Mutating an antibody against hydroxymyristoyl-ACP dehydratase

The target is hydroxymyristoyl-ACP dehydratase from Desulfosarcina: MWYEMKIRTMPDSTDRVAEATIAPDSPWFDGHFPNQPVLPGIAQLEMVFDLIRRYASRPLRIAEVSRVRFKRMIVPEDRVTIVATPRPANANVYTFRLEKADGLVTTGTMTVETTTEETDN

The starting antibody Fv, numbered sequentially along each chain (H: heavy, L: light, target residues unprefixed), is: VH: QVQLQESGPGLVKPSETLSLTCTVSGYSITSTDLLGWIRQPPGKGLEWIGSIFVGTLAFYNPSLKTRVTISVDTSKNQFSLKLSSVTAADTAVYYCARLTLGGGPFGLSLESPIDIWGQGTMVTVSS VL: QSALTQPPSASGSPGQSVTISCTGTSSDSGGLDYVSWYQQHPGKAPKLMIYEVSKRPSGVPDRFSGSKSGNTASLTVSGLQAEDEADYYCSSDERVLYIVFGGGTKLTVL

A model of the two together, with the target as the first chain:
């Protein structure tokens, strides 16, 4: 695991929420960037997907990612809250956001689907 | 220097699974690597098959997604392609590749240019 | 057919400039915010020539340049040389991290 994720229980909510901290020596920062460590955008998507699939009873894959807006950087030692909310009309579609203490970091939409063939081999 | 080398059977029968391995040399596969497969049918253009971000986050060409799986074995410094239920239309040169993580303003881009290509290996689907 | 349209061929004489176009279909984000270009000689793997619309990797001559206007990206090869004869492909991420290639342009040096 390249980061720690702690799930937060949300009674009476469809929101899936986690807190994550990324250590300064995390491999996520290797080569990104010299003298200015910044968590890559794709690593943020990995954290969102990890949160979503943690509640799944079957293996998932990403079907689509859309409407991603990056507003703030994530740097070493930031505490990040990840929120993924399934849409009422389609529980495979999640709106998501990442936040830290001083505001919104990233927003987007992630659509997932069950894999029908991956567990067979 | 970093090198990528494809290996696997050059001939696959229809309906079977095409299985290729890419061996990485010159460095060890890490969490910051975005690795992928591209193919090119003879005399035709390039087609992206899919990419994997170190073991867990994969993106596949929608036209292939039900048939394709990409995986990484960091202990062998390798990643692989499996393409099921092949037909003659899957005959192509297959390239493994390393993609760069995008930079953009503040390092937040998701652009994925392919900066390192393997040599390519021809796979023919025939009886 | 790909969502990125390139002319199937282009030609020029040594020393001239040639521009190869790559036109996307309309999209929510403008289609071509980040475009890459690849050169492929016969029997060889492609080589990255341009990324992020206009940036050159180390070792690519500055006579290769890229630009974008609206929904069309362009690769310009100035001071055309015989070794520039190759196939050229544009690519973009159509939907986040989904790579699409253009159909390719065969550049002939006359």
């Amino acid at each position: 695991m390249w980061y720690e994720m702690k799930i937060r229980t949300m009674p009476d909510s469809t929101d899936r929420v986690a807190e994550a901290t990324i250590a300064p020596d995390s491999p996520w920062f290797d080569g990104h960037f010299p003298n200015q460590p910044v968590l890559p955008g794709i690593a943020q998507l990995e954290m969102v997907f990890d949160l979503i699939r943690r509640y799944a009873s079957r293996p998932l894959r990403i079907a689509e990612v859309s409407r991603v807006r990056f507003k703030r950087m994530i740097v070493p030692e930031d505490r990040v809250t990840i929120v993924a909310t399934p849409r009422p009309a389609n529980a495979n579609v999640y709106t998501f956001r990442l936040e830290k203490a001083d505001g919104l970091v990233t927003t987007g939409t992630m659509t997932v689907e069950t894999t029908t063939e991956e567990t067979d081999n | 220097q970093v090198q990528l080398q494809e290996s696997g059977p050059g001939l696959v029968k229809p309906s079977e699974t095409l299985s290729l391995t890419c061996t990485v040399s010159g460095y060890s596969i890490t969490s910051t690597d975005l690795l992928g497969w591209i193919r090119q049918p003879p005399g035709k253009g390039l087609e992206w098959i899919g990419s994997i971000f170190v073991g867990t986050l994969a993106f596949y060409n929608p036209s292939l997604k039900t048939r394709v799986t990409i995986s990484v074995d960091t202990s062998k410094n390798q990643f692989s392609l499996k393409l099921s239920s092949v037909t003659a239309a899957d005959t192509a040169v297959y390239y493994c590749a390393r993609l760069t993580l995008g930079g953009g303003p503040f390092g937040l881009s998701l652009e994925s240019p392919i900066d390192i290509w393997g040599q390519g290996t021809m796979v023919t689907v025939s009886s | 057919q790909s969502a990125l349209t390139q002319p199937p061929s282009a030609s020029g004489s040594p020393g001239q400039s040639v521009t190869i176009s790559c036109t996307g279909t309309s999209s929510d984000s403008g289609g071509l915010d980040y475009v890459s270009w690849y050169q492929q000689h016969p029997g060889k793997a492609p080589k990255l020539m341009i990324y992020e619309v206009s940036k050159r990797p180390s070792g690519v001559p500055d006579r290769f340049s890229g630009s974008k206007s609206g929904n069309t990206a362009s690769l310009t090869v100035s001071g055309l040389q015989a070794e520039d004869e190759a196939d050229y492909y544009c690519s973009s991420d159509e939907r986040v991290l989904y790579i699409v290639f253009g159909g390719g342009t065969k550049l002939t040096v006359l």

All structures and outcomes here are computed predictions, and none has been measured in a lab.

Problem: What does H:T32E+H:G103V+H:G107Q+H:L110A do to the starting design?

Solution: Computed binding drops steeply, and the start remains the running best. Originally, H:L110 in CDR-H3 nestles among G41, I42, L45, V68 and F70, while H:T32 rests on P27 and W28. H:G107 skims the surface and H:G103 has no stable partner. Alanine probably leaves the leucine's hydrophobic site underfilled, but the variant cannot be placed reliably, so no single mutation can be blamed.

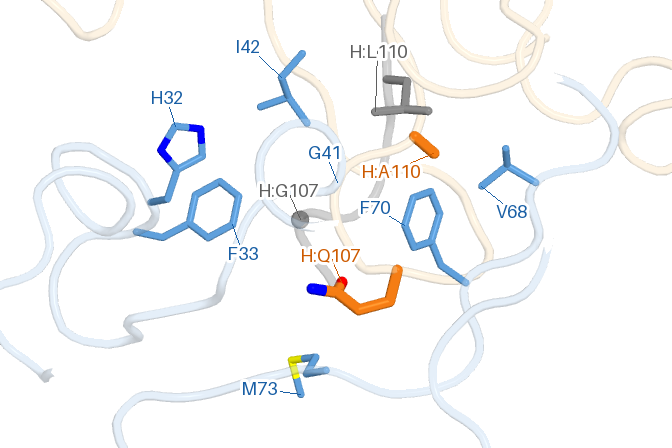
H:L110A and H:G107Q with H32, F33, G41, I42, V68, F70 and M73, showing old side chains in gray, new ones in orange and target residues in blue. In every panel, a dashed line is a polar contact in that particular model; some don't hold up in repeat predictions, and the text doesn't count them.

Problem: How does H:S31Y+H:G102A fare?

Solution: Predicted binding holds level, and neither mutation is kept. In CDR-H1, serine only grazes P27 and W28, whereas tyrosine reaches W2. H:A102, like the glycine, makes no lasting contact, and H:T56 loses R53, possibly offsetting the new aromatic contact.

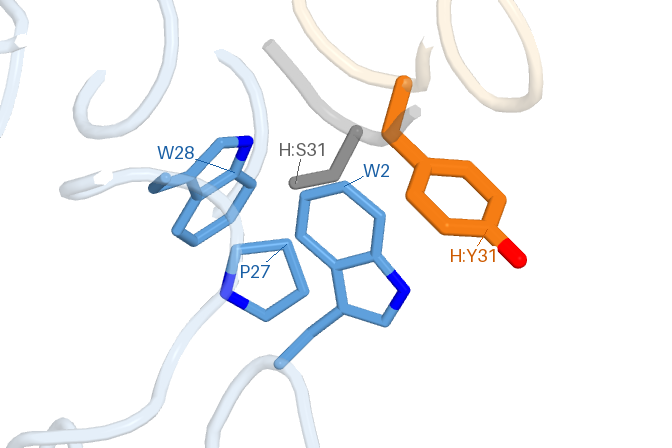
H:S31Y beside W2, P27 and W28.

Problem: What happens with H:G103N+H:F106Y in CDR-H3?

Solution: The modelled interface is about as good as before, so the start stays. H:F106 lies against M73, while the more polar tyrosine only brushes that area, and H:N103 finds no partner. H:T56 slips off R53 and L:R95 sits less snugly on E64, apparently at little cost.

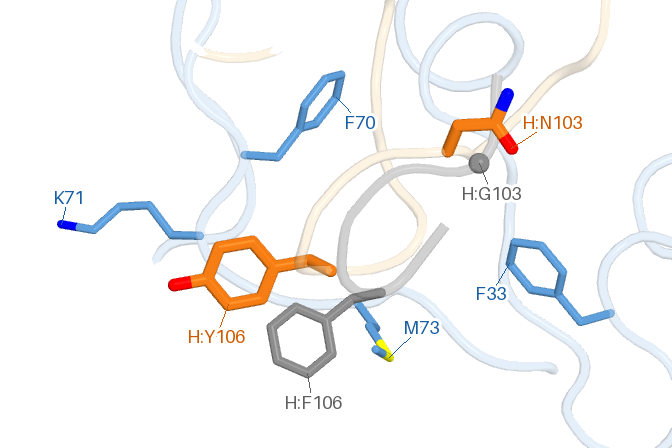
H:F106Y and H:G103N with F33, F70, K71 and M73.

Problem: What about two alanines, H:G103A+L:V96A?

Solution: Computed binding hardly moves, and the pair is set aside. H:A103 gains a contact with F33, but shortening L:V96 in CDR-L3 loosens its fit against V65 and V68. The hydrophobic gain and loss may cancel.

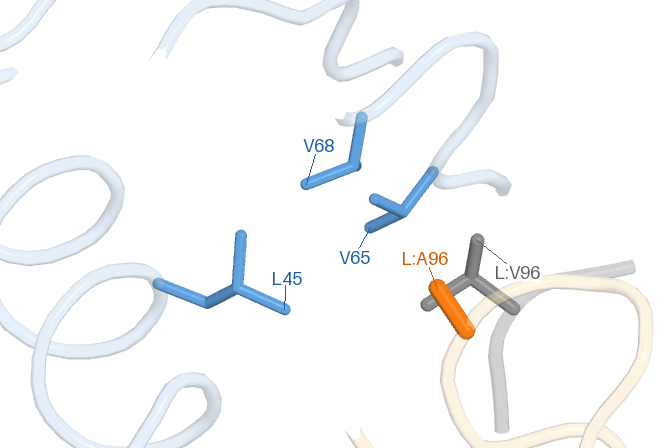
L:V96A with L45, V65 and V68.

Problem: What is the effect of H:S31Y+L:Y98R?

Solution: The pair is predicted to improve binding and becomes the running best. H:Y31 leans on W2 and P27, while H:T56 again loses R53. In CDR-L3, L:Y98 lies against E64 and hydrogen-bonds to the backbone of A63 and E64; arginine instead forms a salt bridge with E64. Since H:S31Y brings no gain in its earlier pairing, charge complementarity is the likelier explanation, though L:Y98R is not tested alone.

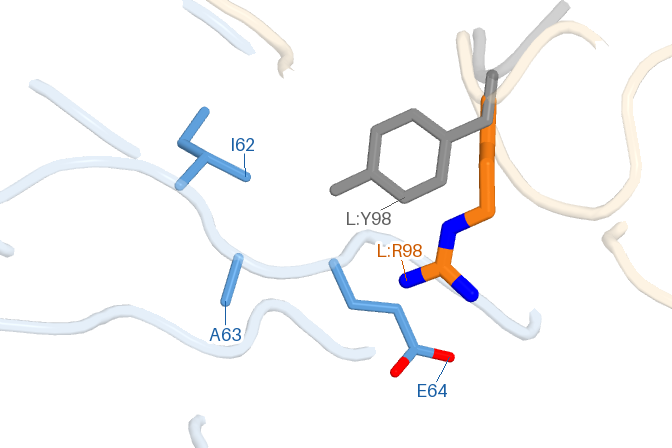
L:Y98R beside I62, A63 and E64.

Problem: How does the design respond to H:L57I+H:F59M in CDR-H2?

Solution: The modelled interface deteriorates, so the variant is dropped. H:L57 touches I42, L45, E46, F49 and I62, and isoleucine loses F49. H:F59 spans I42 and I62, whereas methionine trades I42 for E64. Both replacements are hydrophobic, which suggests that shape matters on this patch too.

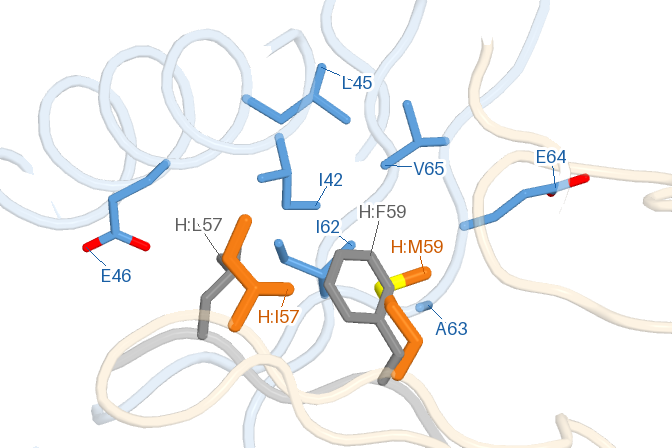
H:L57I and H:F59M with I42, L45, E46 and I62 through V65.

Problem: What follows from H:T32L+H:F106K?

Solution: Computed binding falls sharply, and the running best stands. Leucine exchanges threonine's fit on P27 and W28 for glancing contacts, and lysine loses the phenylalanine's hold on M73. The antibody shifts, pulling H:F53 off W28 and H:L101 off I42. Added bulk at H:32, a charge facing methionine, or both could be responsible.

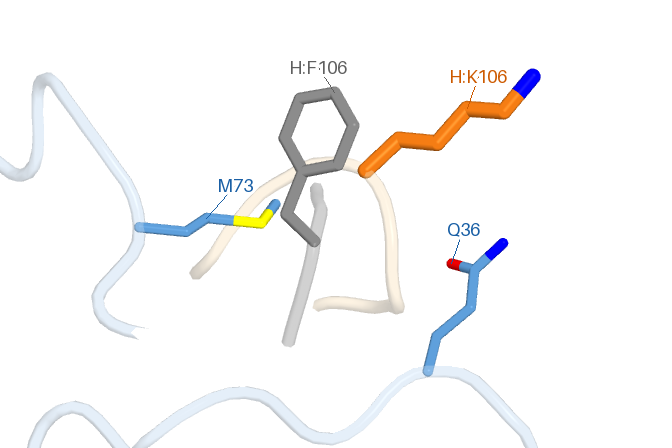
H:F106K with Q36 and M73.

Problem: What does the light-chain pair L:S29F+L:R95K change?

Solution: Computed binding goes up, and both mutations carry forward. L:K95 preserves arginine's salt bridge to E64 while giving up S66. In CDR-L1, L:S29 faintly touches R67, V68 and R69, and phenylalanine has no consistent partner. These contacts do not explain the gain.

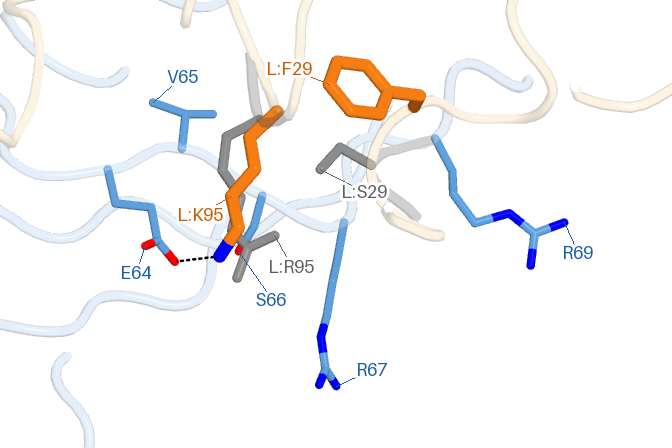
L:R95K and L:S29F with E64, V65, S66, R67 and R69.

Problem: Where does H:G55S+L:I99L lead?

Solution: The modelled interface improves, making this the running best. Neither position, in CDR-H2 and CDR-L3 respectively, holds a stable target contact before or after. An indirect effect is possible, such as serine restricting a loop that glycine leaves flexible.

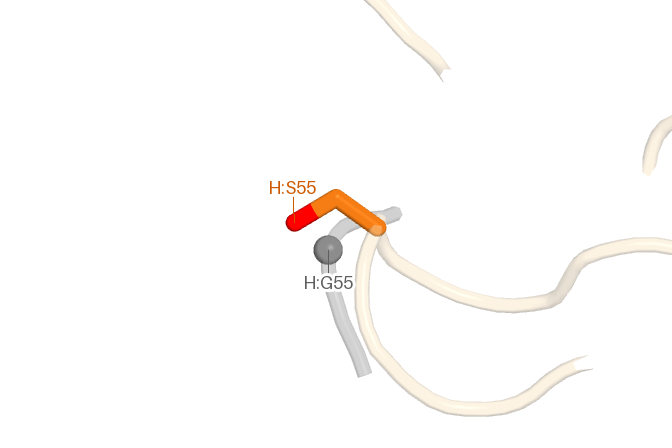
H:G55S, with no target residue close enough to draw.

Problem: How does L:G31Y+L:D33E in CDR-L1 compare?

Solution: Predicted binding is essentially unchanged, and the pair is not adopted. Neither the old nor the new residues engage the target. L:K95 loses its salt bridge to E64, hinting that this particular link is dispensable.

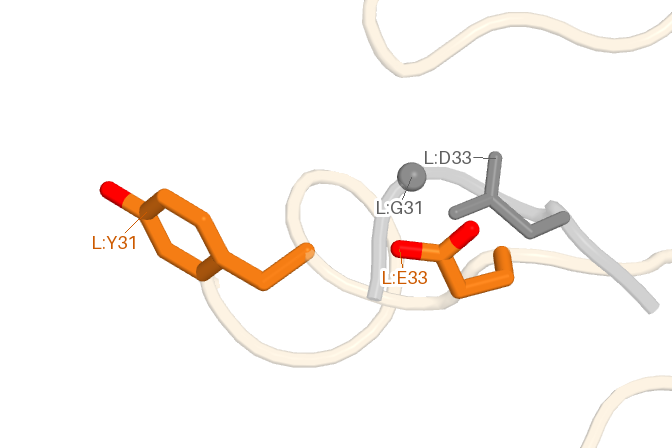
L:G31Y and L:D33E, with no target residue within drawing range.

Problem: What comes of H:T56R+H:G107Y?

Solution: This variant is predicted to impair binding and is discarded. In the running best, H:T56 hydrogen-bonds to R53; arginine loses that link, perhaps through like-charge repulsion. Tyrosine reaches F33 but gives up the backbone hydrogen bond between H:G107 and target H32, which may need glycine's flexibility. H:T32 and H:F53 also leave W28, and new contacts elsewhere evidently do not compensate.

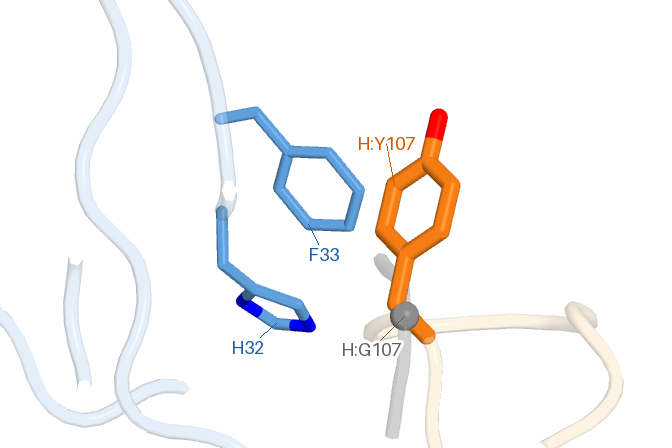
H:G107Y beside target H32 and F33.

Problem: What does H:L35W+H:G102A+H:G103H+L:G31Y do?

Solution: Computed binding rises, and all four mutations join the running best. Only H:H103 gains a steady contact, setting its ring against F33. Yet alanine also reaches F33 in an earlier variant with no net benefit, so histidine cannot simply take the credit. The other mutations, including the bulky H:W35 in CDR-H1, may help shape the loops.

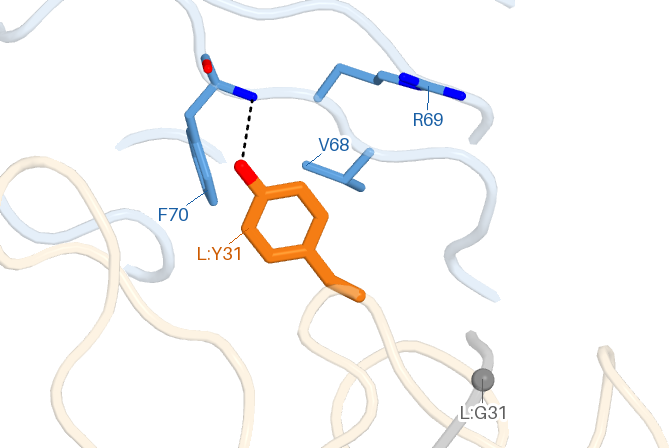
L:G31Y near V68, R69 and F70, with the old binder laid onto the new pose.

Problem: How does H:T32Y+H:F106D+H:L108I+L:Y31E turn out?

Solution: The modelled interface deteriorates badly, and nothing is kept. Where H:T32 touches just W28, tyrosine spreads across W2, W28, P40, I42 and A43 and adds hydrogen bonds. But the pose changes, and H:Y31 and H:F53 lose W28. H:D106 abandons K71 and M73, H:I108 abandons P40 and F70, and L:31 stays unengaged. The tyrosine may be displacing its neighbours while CDR-H3 loses its hydrophobic footing.

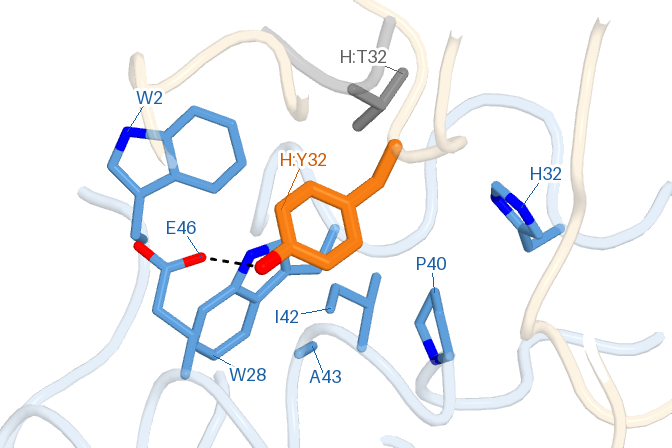
H:T32Y among target W2, W28, H32, P40, I42, A43 and E46.

Problem: What results from H:S55H+H:L57Y+H:A58F+H:G107R?

Solution: Computed binding goes far down, leaving the running best in place. H:S55 by now hydrogen-bonds to E46, and histidine does too. H:Y57 gains F49 but loses I42, H:F58 lacks alanine's light touch on I62, and H:R107 forfeits the backbone bond to target H32. The antibody moves, separating H:Y31 from W2 and W28 and H:F106 from M73. Together, the larger side chains probably overcrowd the original fit.

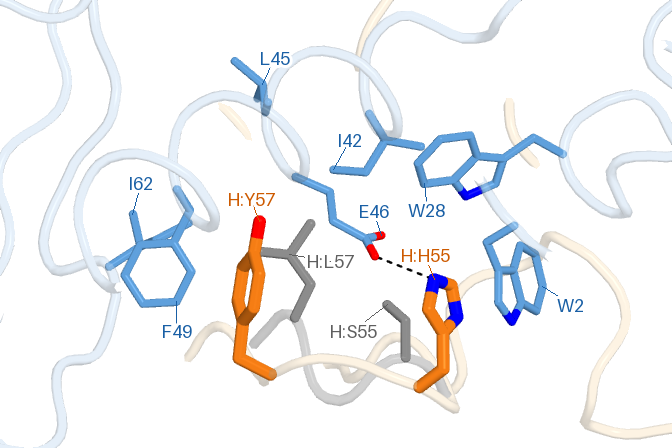
H:L57Y and H:S55H with W2, W28, I42, L45, E46, F49 and I62.

The overall best carries H:S31Y+H:L35W+H:G55S+H:G102A+H:G103H+L:S29F+L:G31Y+L:R95K+L:Y98R+L:I99L. Its interface is confidently modelled, and it is predicted to bind far better than the start.

Its sequence is: VH: QVQLQESGPGLVKPSETLSLTCTVSGYSITYTDLWGWIRQPPGKGLEWIGSIFVSTLAFYNPSLKTRVTISVDTSKNQFSLKLSSVTAADTAVYYCARLTLAHGPFGLSLESPIDIWGQGTMVTVSS VL: QSALTQPPSASGSPGQSVTISCTGTSSDFGYLDYVSWYQQHPGKAPKLMIYEVSKRPSGVPDRFSGSKSGNTASLTVSGLQAEDEADYYCSSDEKVLRLVFGGGTKLTVL

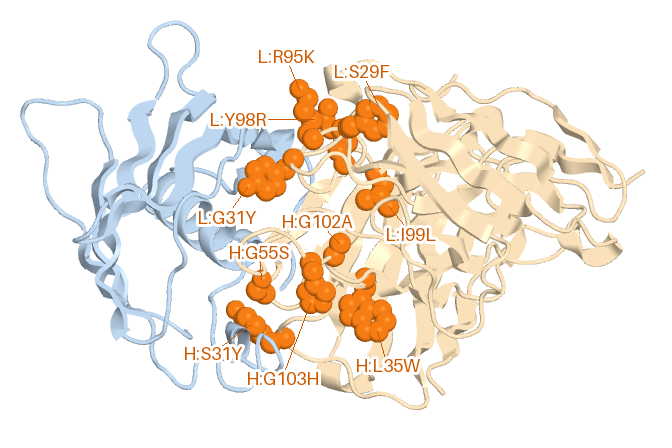
The final complex, with the target in pale blue, the binder in pale orange and side chains that differ from the start as orange spheres.

The predictions favor a binder that covers the hydrophobic surface around I42, I62, V68 and F70 with well-fitted nonpolar side chains: leucines at H:57, H:101, H:108, H:110 and L:97, and phenylalanines at H:53 and H:59. Around that core they favor rings, with H:Y31 on W2, P27 and W28, H:H103 on F33 and H:F106 on M73. They also favor positive charge at L:95 and L:98 facing E64, and a serine at H:55 that can hydrogen-bond to E46.

The predicted losses argue for keeping H:T32 small and H:107 a glycine, and against shrinking H:L110, charging H:106, placing arginine at H:56 or reshaping H:L57 and H:F59. Each of these is an inference from mutations made in groups. Overall, the predictions favor adding contacts only where the existing fit on W28, I42 and F70 survives.